# Substitutions in a nanobody designed against an archaeal thioredoxin family protein

The starting design is a nanobody that sits across an exposed loop of its target, a thioredoxin family protein from a Candidatus Bathyarchaeota archaeon. All structures and effects on binding described here are a model's predictions, plausible perhaps, but not measured.

Target sequence: MGVNSEMNVKVEVIGVSPPCQRCKTTEENAKKAAEKLAPEGINVEITKLNVAAQETISKYGVLASPAIAINGVVKIMGKVPDASVIERLIRQSITS

Starting nanobody: QVQLQESGGGLVQPGGSLRLSCAASGRTFDLIVDSWFRQAPGKEREFVAVAWYDYGGTFYADSVQGRFTVSRDDAKNTVYLQMNSLKPEDTAVYYCAIIVTFDGEPAERYWGQGTQVTVSS

Backbone model:
Amino acid sequence: MGVNSEMNVKVEVIGVSPPCQRCKTTEENAKKAAEKLAPEGINVEITKLNVAAQETISKYGVLASPAIAINGVVKIMGKVPDASVIERLIRQSITS
Amino acid sequence: QVQLQESGGGLVQPGGSLRLSCAASGRTFDLIVDSWFRQAPGKEREFVAVAWYDYGGTFYADSVQGRFTVSRDDAKNTVYLQMNSLKPEDTAVYYCAIIVTFDGEPAERYWGQGTQVTVSS
Repeated sequence: MGVNSEMNVKVEVIGVSPPCQRCKTTEENAKKAAEKLAPEGINVEITKLNVAAQETISKYGVLASPAIAINGVVKIMGKVPDASVIERLIRQSITS
Repeated sequence: QVQLQESGGGLVQPGGSLRLSCAASGRTFDLIVDSWFRQAPGKEREFVAVAWYDYGGTFYADSVQGRFTVSRDDAKNTVYLQMNSLKPEDTAVYYCAIIVTFDGEPAERYWGQGTQVTVSS
């Protein structure tokens, strides 16, 4: 029925549209981090945002591309983070 | 550290033009994004314009589209907001905000102190 004991984390990969190579690599690295965390009971939902969309600017203001937001907080921008960096940031977001 | 100095504000009649400048000084950096925000008395700060230099795009708030233009002079480390066909509702304190990188570091945002623009007959 419920999944109350599992941890759910929303990761937004924020980049240009159509995606440049840096944007594609960032998304791939986020997916790799999510795959590593799933066996540990951490459920990562990945969505994509366009850095230039009005919705993105309203929510986060102006960002450099690429960027990663975790549970509604921008953690990194203007750099392609390794999958291990994204994994660490996700773990940090769920420890109080 | 990077410091920003806005200038070019002032009093202008409706229909007039102003060019705001935002000069950066301090530590050497790579400019990634130039953006402008404004805040009218008693209102929340709102987005005006942005240029993404690594991506090459620009975006403007609907209220200023076609009247305002973002540009830069790389030699002077200065970014500009050209404001044409000004209206009383453009009256606000205007802030520049840049996003820069220093080698090997994630990007950082810096804000200027603001410059007053008043559009009144």

Residues are numbered sequentially along each chain, without an antibody numbering scheme. The target's loop runs through Val62, Leu63 and Ala64. The nanobody's Ser35, Phe37, Phe47, Val50 and Ile99 surround Val62, while its Val33 rests on Ala64. Its Trp52 and Arg109 hydrogen-bond to the loop's backbone.

On one side, CDR2 places Tyr55 against the target's Val16 and Asp54 in a salt bridge with the target's Arg22. On the other, Ala107 of CDR3 lies along the target's strand residue Met77. Each step alters the parent sequence, meaning the best design so far.

## Step 1: V33I

Q: What happens when Val33 in CDR1 becomes isoleucine?

A: Predicted affinity falls, and the parent sequence stays. Valine rests on the target's Ala64, and isoleucine reaches Val62 as well, but the nanobody's Ile99 loses its hold on Ala64. The extra carbon seems to displace a neighbour instead of filling empty space.

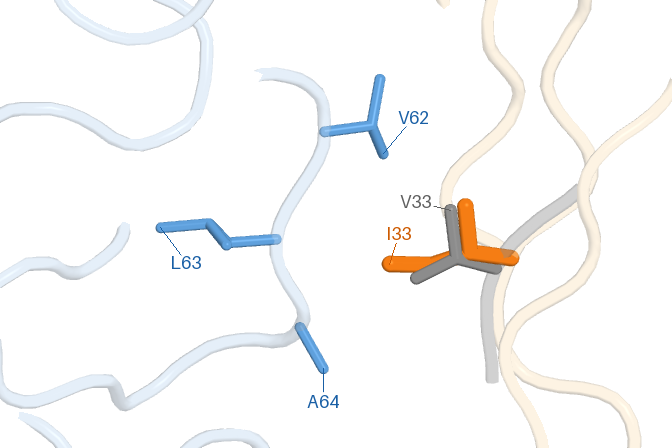
V33I is shown beside the target's Val62, Leu63 and Ala64, with the old side chain gray, the new one orange and target residues blue. In every panel, a dashed line is a polar contact in that particular model; a bond that most other predictions lack is treated as absent in the text.

## Step 2: G57L

Q: How does the design fare with leucine in place of Gly57 in CDR2?

A: The modelled interface improves, and G57L joins the parent sequence. Glycine has no consistent contact with the target, while leucine just grazes its Val16. Leucine may shelter that hydrophobic side chain or steady CDR2, but so light a touch does not fully explain the gain.

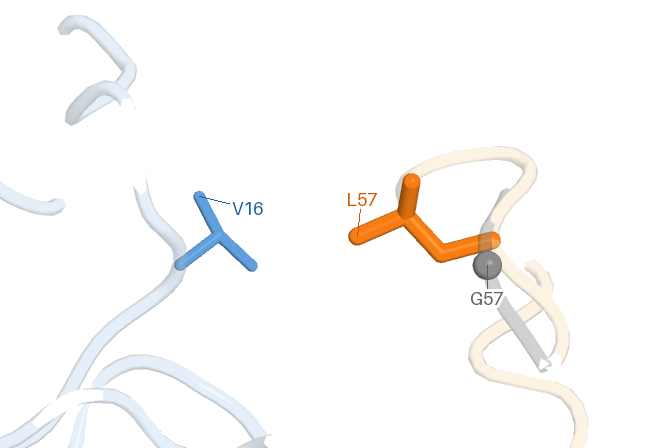
G57L is shown with the target's Val16.

## Step 3: S35I

Q: What does isoleucine do in place of Ser35, at the end of CDR1?

A: The variant underperforms badly in silico and is dropped. Both side chains lie against the target's Val62, but the surroundings shift. The nanobody's Trp52 now meets Val62, while its Phe37 and Ile99 lose that contact and its Ile32 comes off Ala64. A branched side chain probably crowds the pocket that receives the valine.

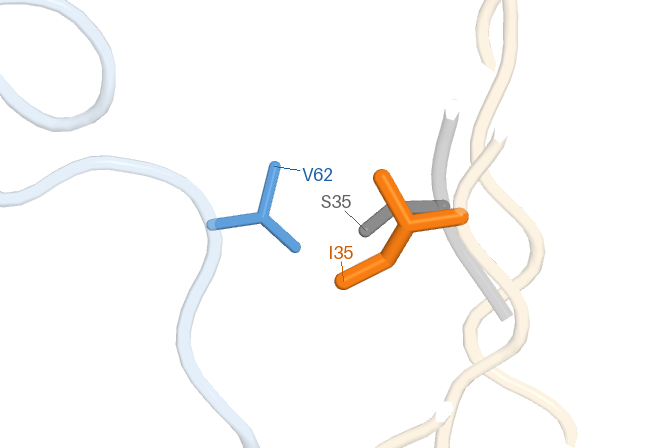
S35I is shown with the target's Val62.

## Step 4: S35M

Q: And if Ser35 becomes methionine?

A: Predicted affinity falls sharply, so serine stays. The model cannot place this variant on the target with confidence, leaving no new contacts to interpret. Since flexible methionine and branched isoleucine both fare poorly, size is the likely problem beside the target's Val62, although serine's hydroxyl could also matter.

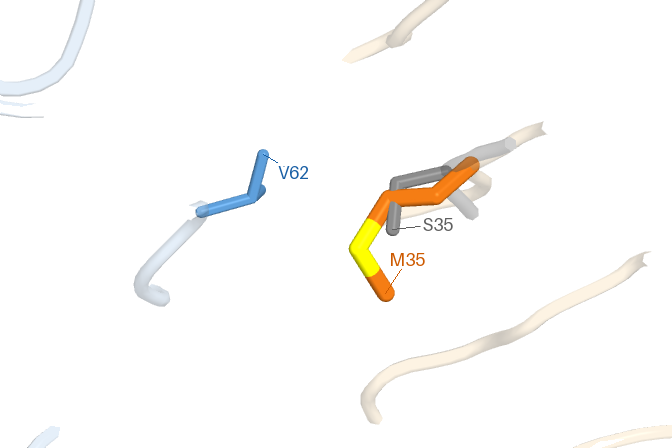
S35M is shown with the target's Val62.

## Step 5: Y53W

Q: What follows from exchanging Tyr53 in CDR2 for tryptophan?

A: The variant performs about the same in silico and is not kept. Neither ring makes lasting contact with the target, which fits the neutral result. In CDR3, Pro106 leaves the target's Ile76 and Ala107 loses its backbone hydrogen bond to Met77, with no evident net cost.

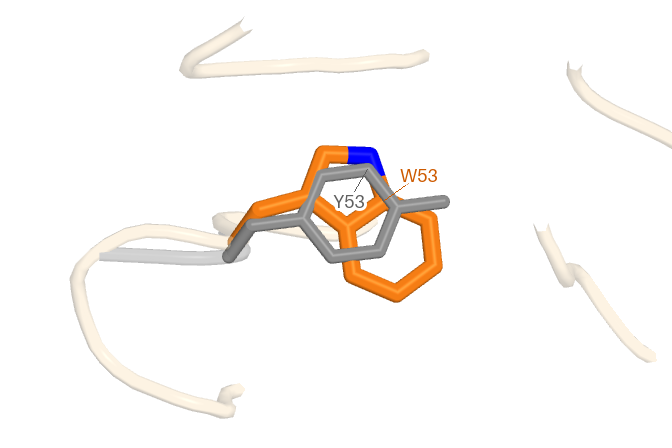
Y53W is shown with no target residue close enough to be drawn.

## Step 6: Y55K

Q: What is the effect of lysine at Tyr55 in CDR2?

A: The design is less likely to bind, by the model, and tyrosine stays. In the parent sequence, Tyr55 lies against the target's Val16, Cys20 and Ser65, and hydrogen-bonds to Arg22 and to the side chain and backbone of Ser65. Lysine still reaches Val16 and Ser65 but loses Cys20 and the hydrogen bonds. It also brings a positive charge near Arg22, which probably adds repulsion.

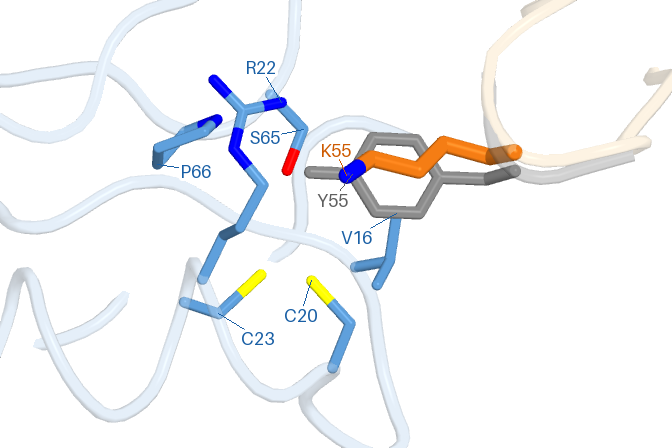
Y55K is shown among the target's Val16, Cys20, Arg22 and Ser65.

## Step 7: Y55V

Q: How does valine compare with tyrosine at the same position?

A: The modelled interface deteriorates, and the substitution is discarded. Valine keeps only the contact with the target's Val16, being too short to reach Cys20 or Ser65 and having no hydroxyl. Because this side chain is uncharged, lost packing and hydrogen bonds appear costly even without repulsion.

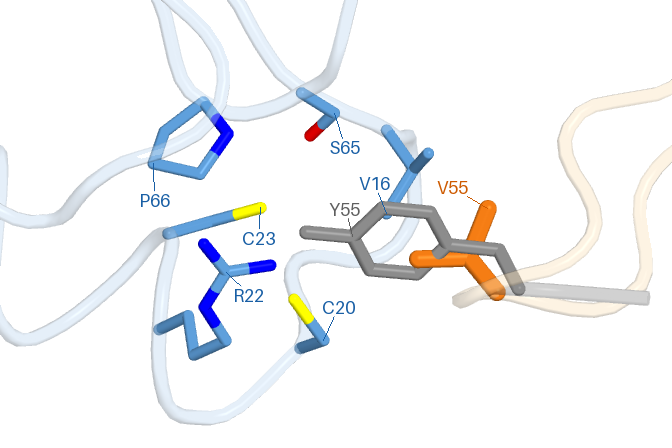
Y55V is shown among the target's Val16, Cys20, Arg22 and Ser65.

## Step 8: Y55D

Q: What if position 55 carries aspartate?

A: Predicted affinity falls steeply, so Tyr55 remains. Aspartate meets only the target's Val16 and forms no salt bridge with Arg22. The nanobody's Ile99 and Pro106 also come away from Val62 and Ile76, respectively. Besides giving up tyrosine's interactions, the substitution sets an unpaired charge against a hydrophobic surface, which may explain the larger penalty.

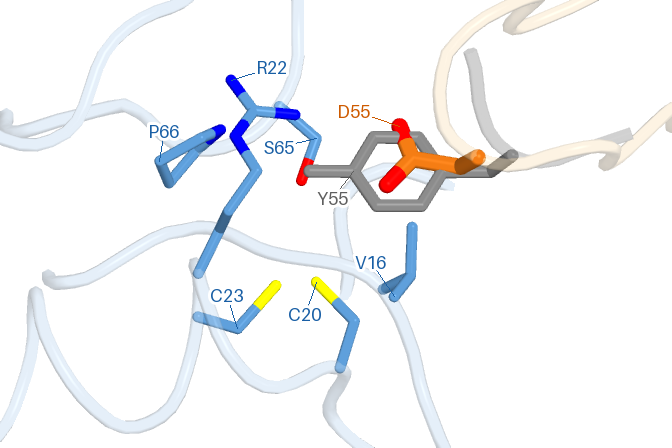
Y55D is shown among the target's Val16, Cys20, Arg22 and Ser65.

## Step 9: L57F

Q: What comes of turning Leu57 in CDR2 into phenylalanine?

A: The variant underperforms in silico, and leucine is retained. The ring brushes the target's Ala52 as well as Val16, and the nanobody's Trp52 gains contact with Val62. These additions do not account for the decline, though a rigid ring may fit this edge less comfortably than leucine.

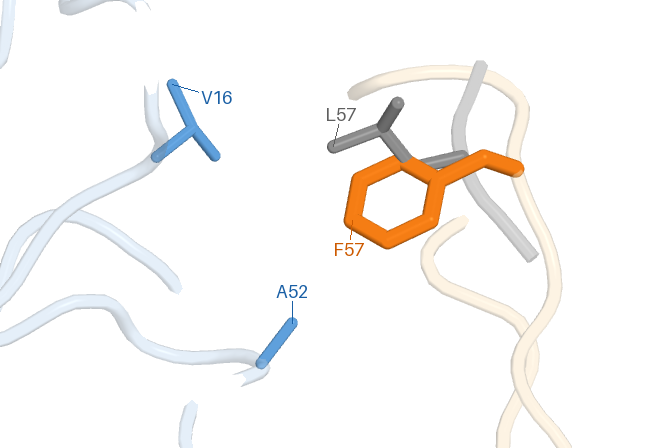
L57F is shown with the target's Val16 and Ala52.

## Step 10: A107G

Q: What happens when Ala107 in CDR3 becomes glycine?

A: Predicted affinity rises, and A107G is carried forward. Alanine both presses against the target's Met77 and forms a backbone-to-backbone hydrogen bond with it. Glycine keeps the bond without the packing, and the nanobody's Ile99 loses contact with Val62. The backbone pairing seems to matter most here, and removing the methyl group may let CDR3 settle more easily along the strand.

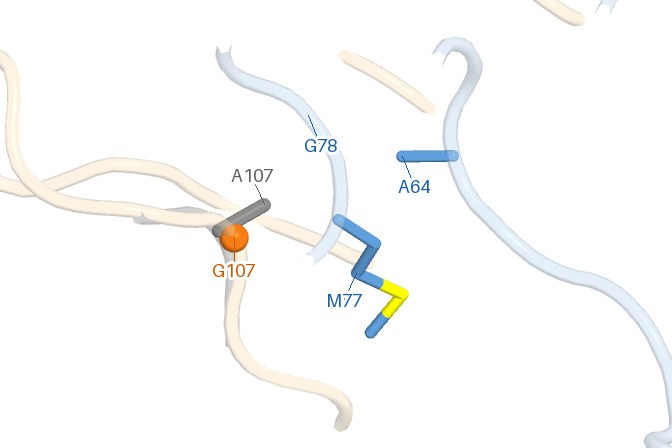
A107G is shown with the target's Ala64, Met77 and Gly78.

## Step 11: D54G

Q: How does the model respond to glycine in place of Asp54 in CDR2?

A: The modelled interface deteriorates, so aspartate stays. Its salt bridge with the target's Arg22 disappears, and glycine offers no steady contact in return. The nanobody's Phe59 picks up the target's Ile57, but this apparently cannot make up for the lost charge pair.

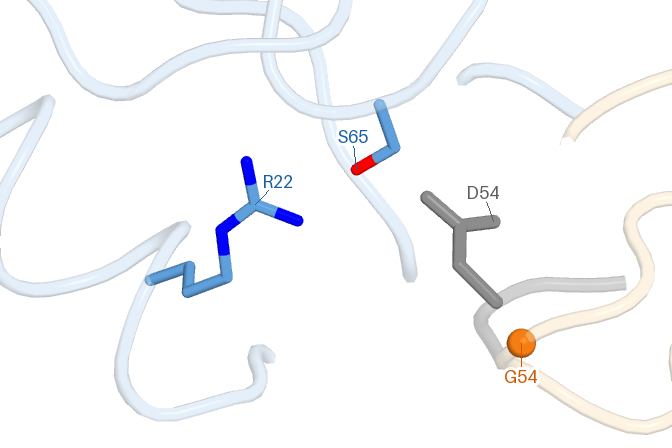
D54G is shown with the target's Arg22 and Ser65.

## Step 12: G107D

Q: What does aspartate do at position 107 of CDR3?

A: The design is much less likely to bind, by the model, and Gly107 is kept. The backbone bond to the target's Met77 breaks, and aspartate only skims Ala64, Met77 and Gly78. Although the nanobody's Phe59 gains Ile57, its Ile32 leaves Ala64, its Tyr55 loses a hydrogen bond to Ser65, and its Gly104 loses a backbone bond to Lys79. Glycine leads alanine, which leads aspartate, suggesting a tight spot with little tolerance for bulk or charge.

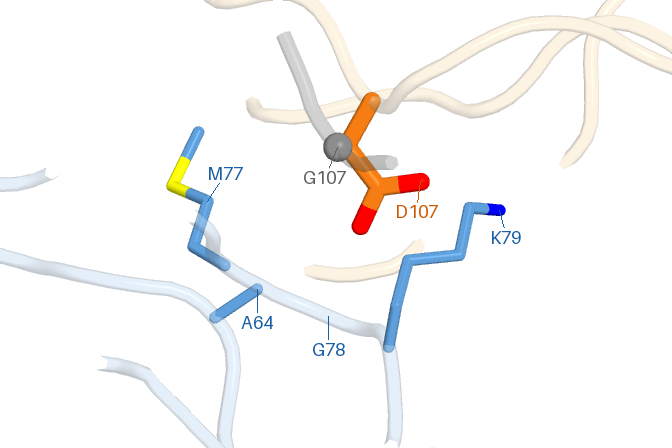
G107D is shown with the target's Ala64, Met77, Gly78 and Lys79.

## Step 13: E105P

Q: What is the result of replacing Glu105 in CDR3 with proline?

A: Predicted affinity falls a long way, and the parent sequence is unchanged. Glutamate makes only glancing contact with the target's Lys79, whereas proline sits firmly against it, so the contacts do not explain the loss. A proline directly before the nanobody's Pro106 may lock CDR3 into an awkward shape.

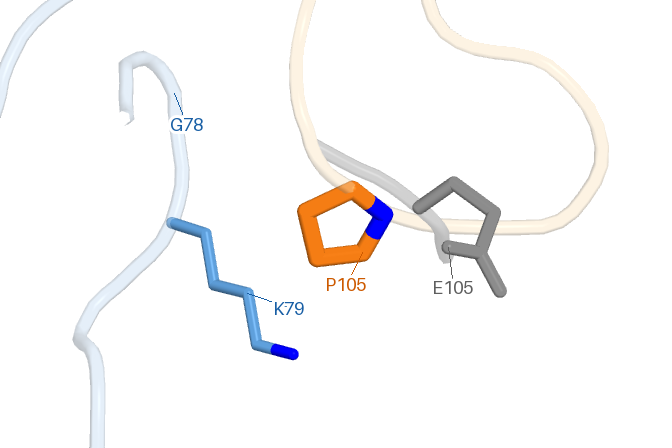
E105P is shown with the target's Gly78 and Lys79.

## Step 14: E105G

Q: And with glycine at position 105?

A: The variant outperforms the parent sequence in silico, and E105G is adopted. Where glutamate grazes the target's Lys79, glycine lightly touches both Gly78 and Lys79. The nanobody's Gly104 loses its backbone bond to Lys79, and its Phe59 gains Ile57, a contact also seen in variants that underperform. Glycine and proline both remove the charge, so their opposite outcomes point to backbone freedom as the likelier cause.

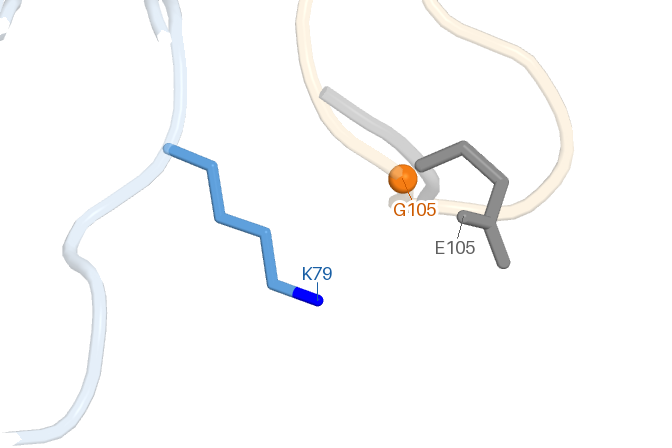
E105G is shown with the target's Lys79.

## Step 15: T28S

Q: What changes when Thr28 in CDR1 becomes serine?

A: Predicted affinity holds roughly level, and threonine stays. Neither residue engages the target consistently, so removing a methyl group here has little to act on.

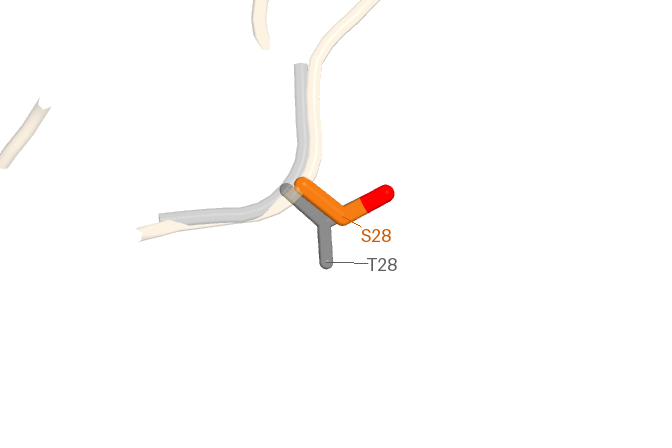
T28S is shown with no target residue near enough to be drawn.

## Step 16: T101S

Q: How does the same exchange play out at Thr101 in CDR3?

A: The modelled interface is about as good as before, and the substitution is not taken up. Threonine's faint contact with the target's Gly78 disappears, and the nanobody's Ile32 slips off Ala64. Neither contact appears to be decisive.

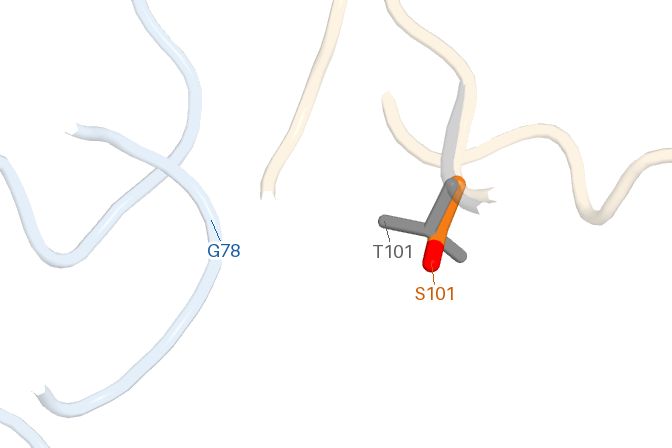
T101S is shown with the target's Gly78.

## The final design

The best design carries G57L+E105G+A107G. It outperforms the starting design by a wide margin in silico, and its interface is predicted with confidence.

Final nanobody: QVQLQESGGGLVQPGGSLRLSCAASGRTFDLIVDSWFRQAPGKEREFVAVAWYDYGLTFYADSVQGRFTVSRDDAKNTVYLQMNSLKPEDTAVYYCAIIVTFDGGPGERYWGQGTQVTVSS

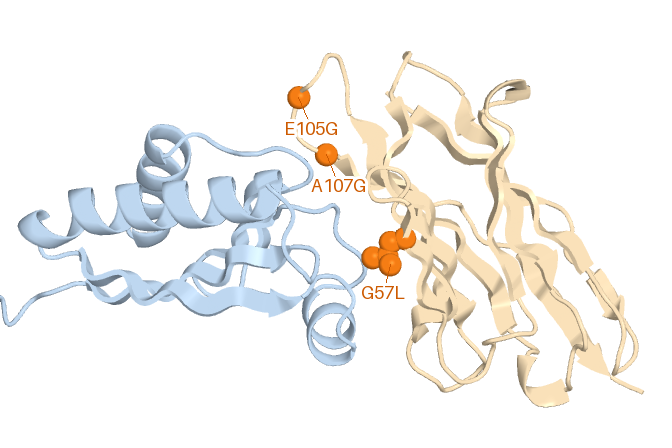
The whole final complex is shown with the target pale blue, the nanobody pale orange and the side chains that differ from the start as orange spheres.

## What this target wants from a binder

The predictions favor a snug, mostly hydrophobic pocket for the target's Val62, lined by the nanobody's Phe37, Phe47 and Val50, with small Ser35 leaving room. Nearby, Ile32, Val33 and Ile99 cover the target's Ala64, and Trp52 and Arg109 bond to the loop's backbone. Of these positions only 33 and 35 are tested, and both disfavor the larger side chains tried.

In CDR2, the model favors an acidic residue at 54 to pair with the target's Arg22. At 55 it prefers tyrosine, whose ring and hydroxyl combine packing near the target's Val16 with hydrogen bonds to Arg22 and Ser65. At 57, leucine does better than either glycine or phenylalanine.

In CDR3, the predictions favor glycine at 105 and 107, flanking Pro106 as it rests on the target's Ile76 and Lys79, with the backbone of 107 bonded to Met77. The conservative substitutions at 28, 53 and 101 make little difference. By the model, the things to avoid are bulk beside the target's Val62, short or charged replacements for the nanobody's Tyr55, removal of its Asp54, proline at 105 and aspartate at 107.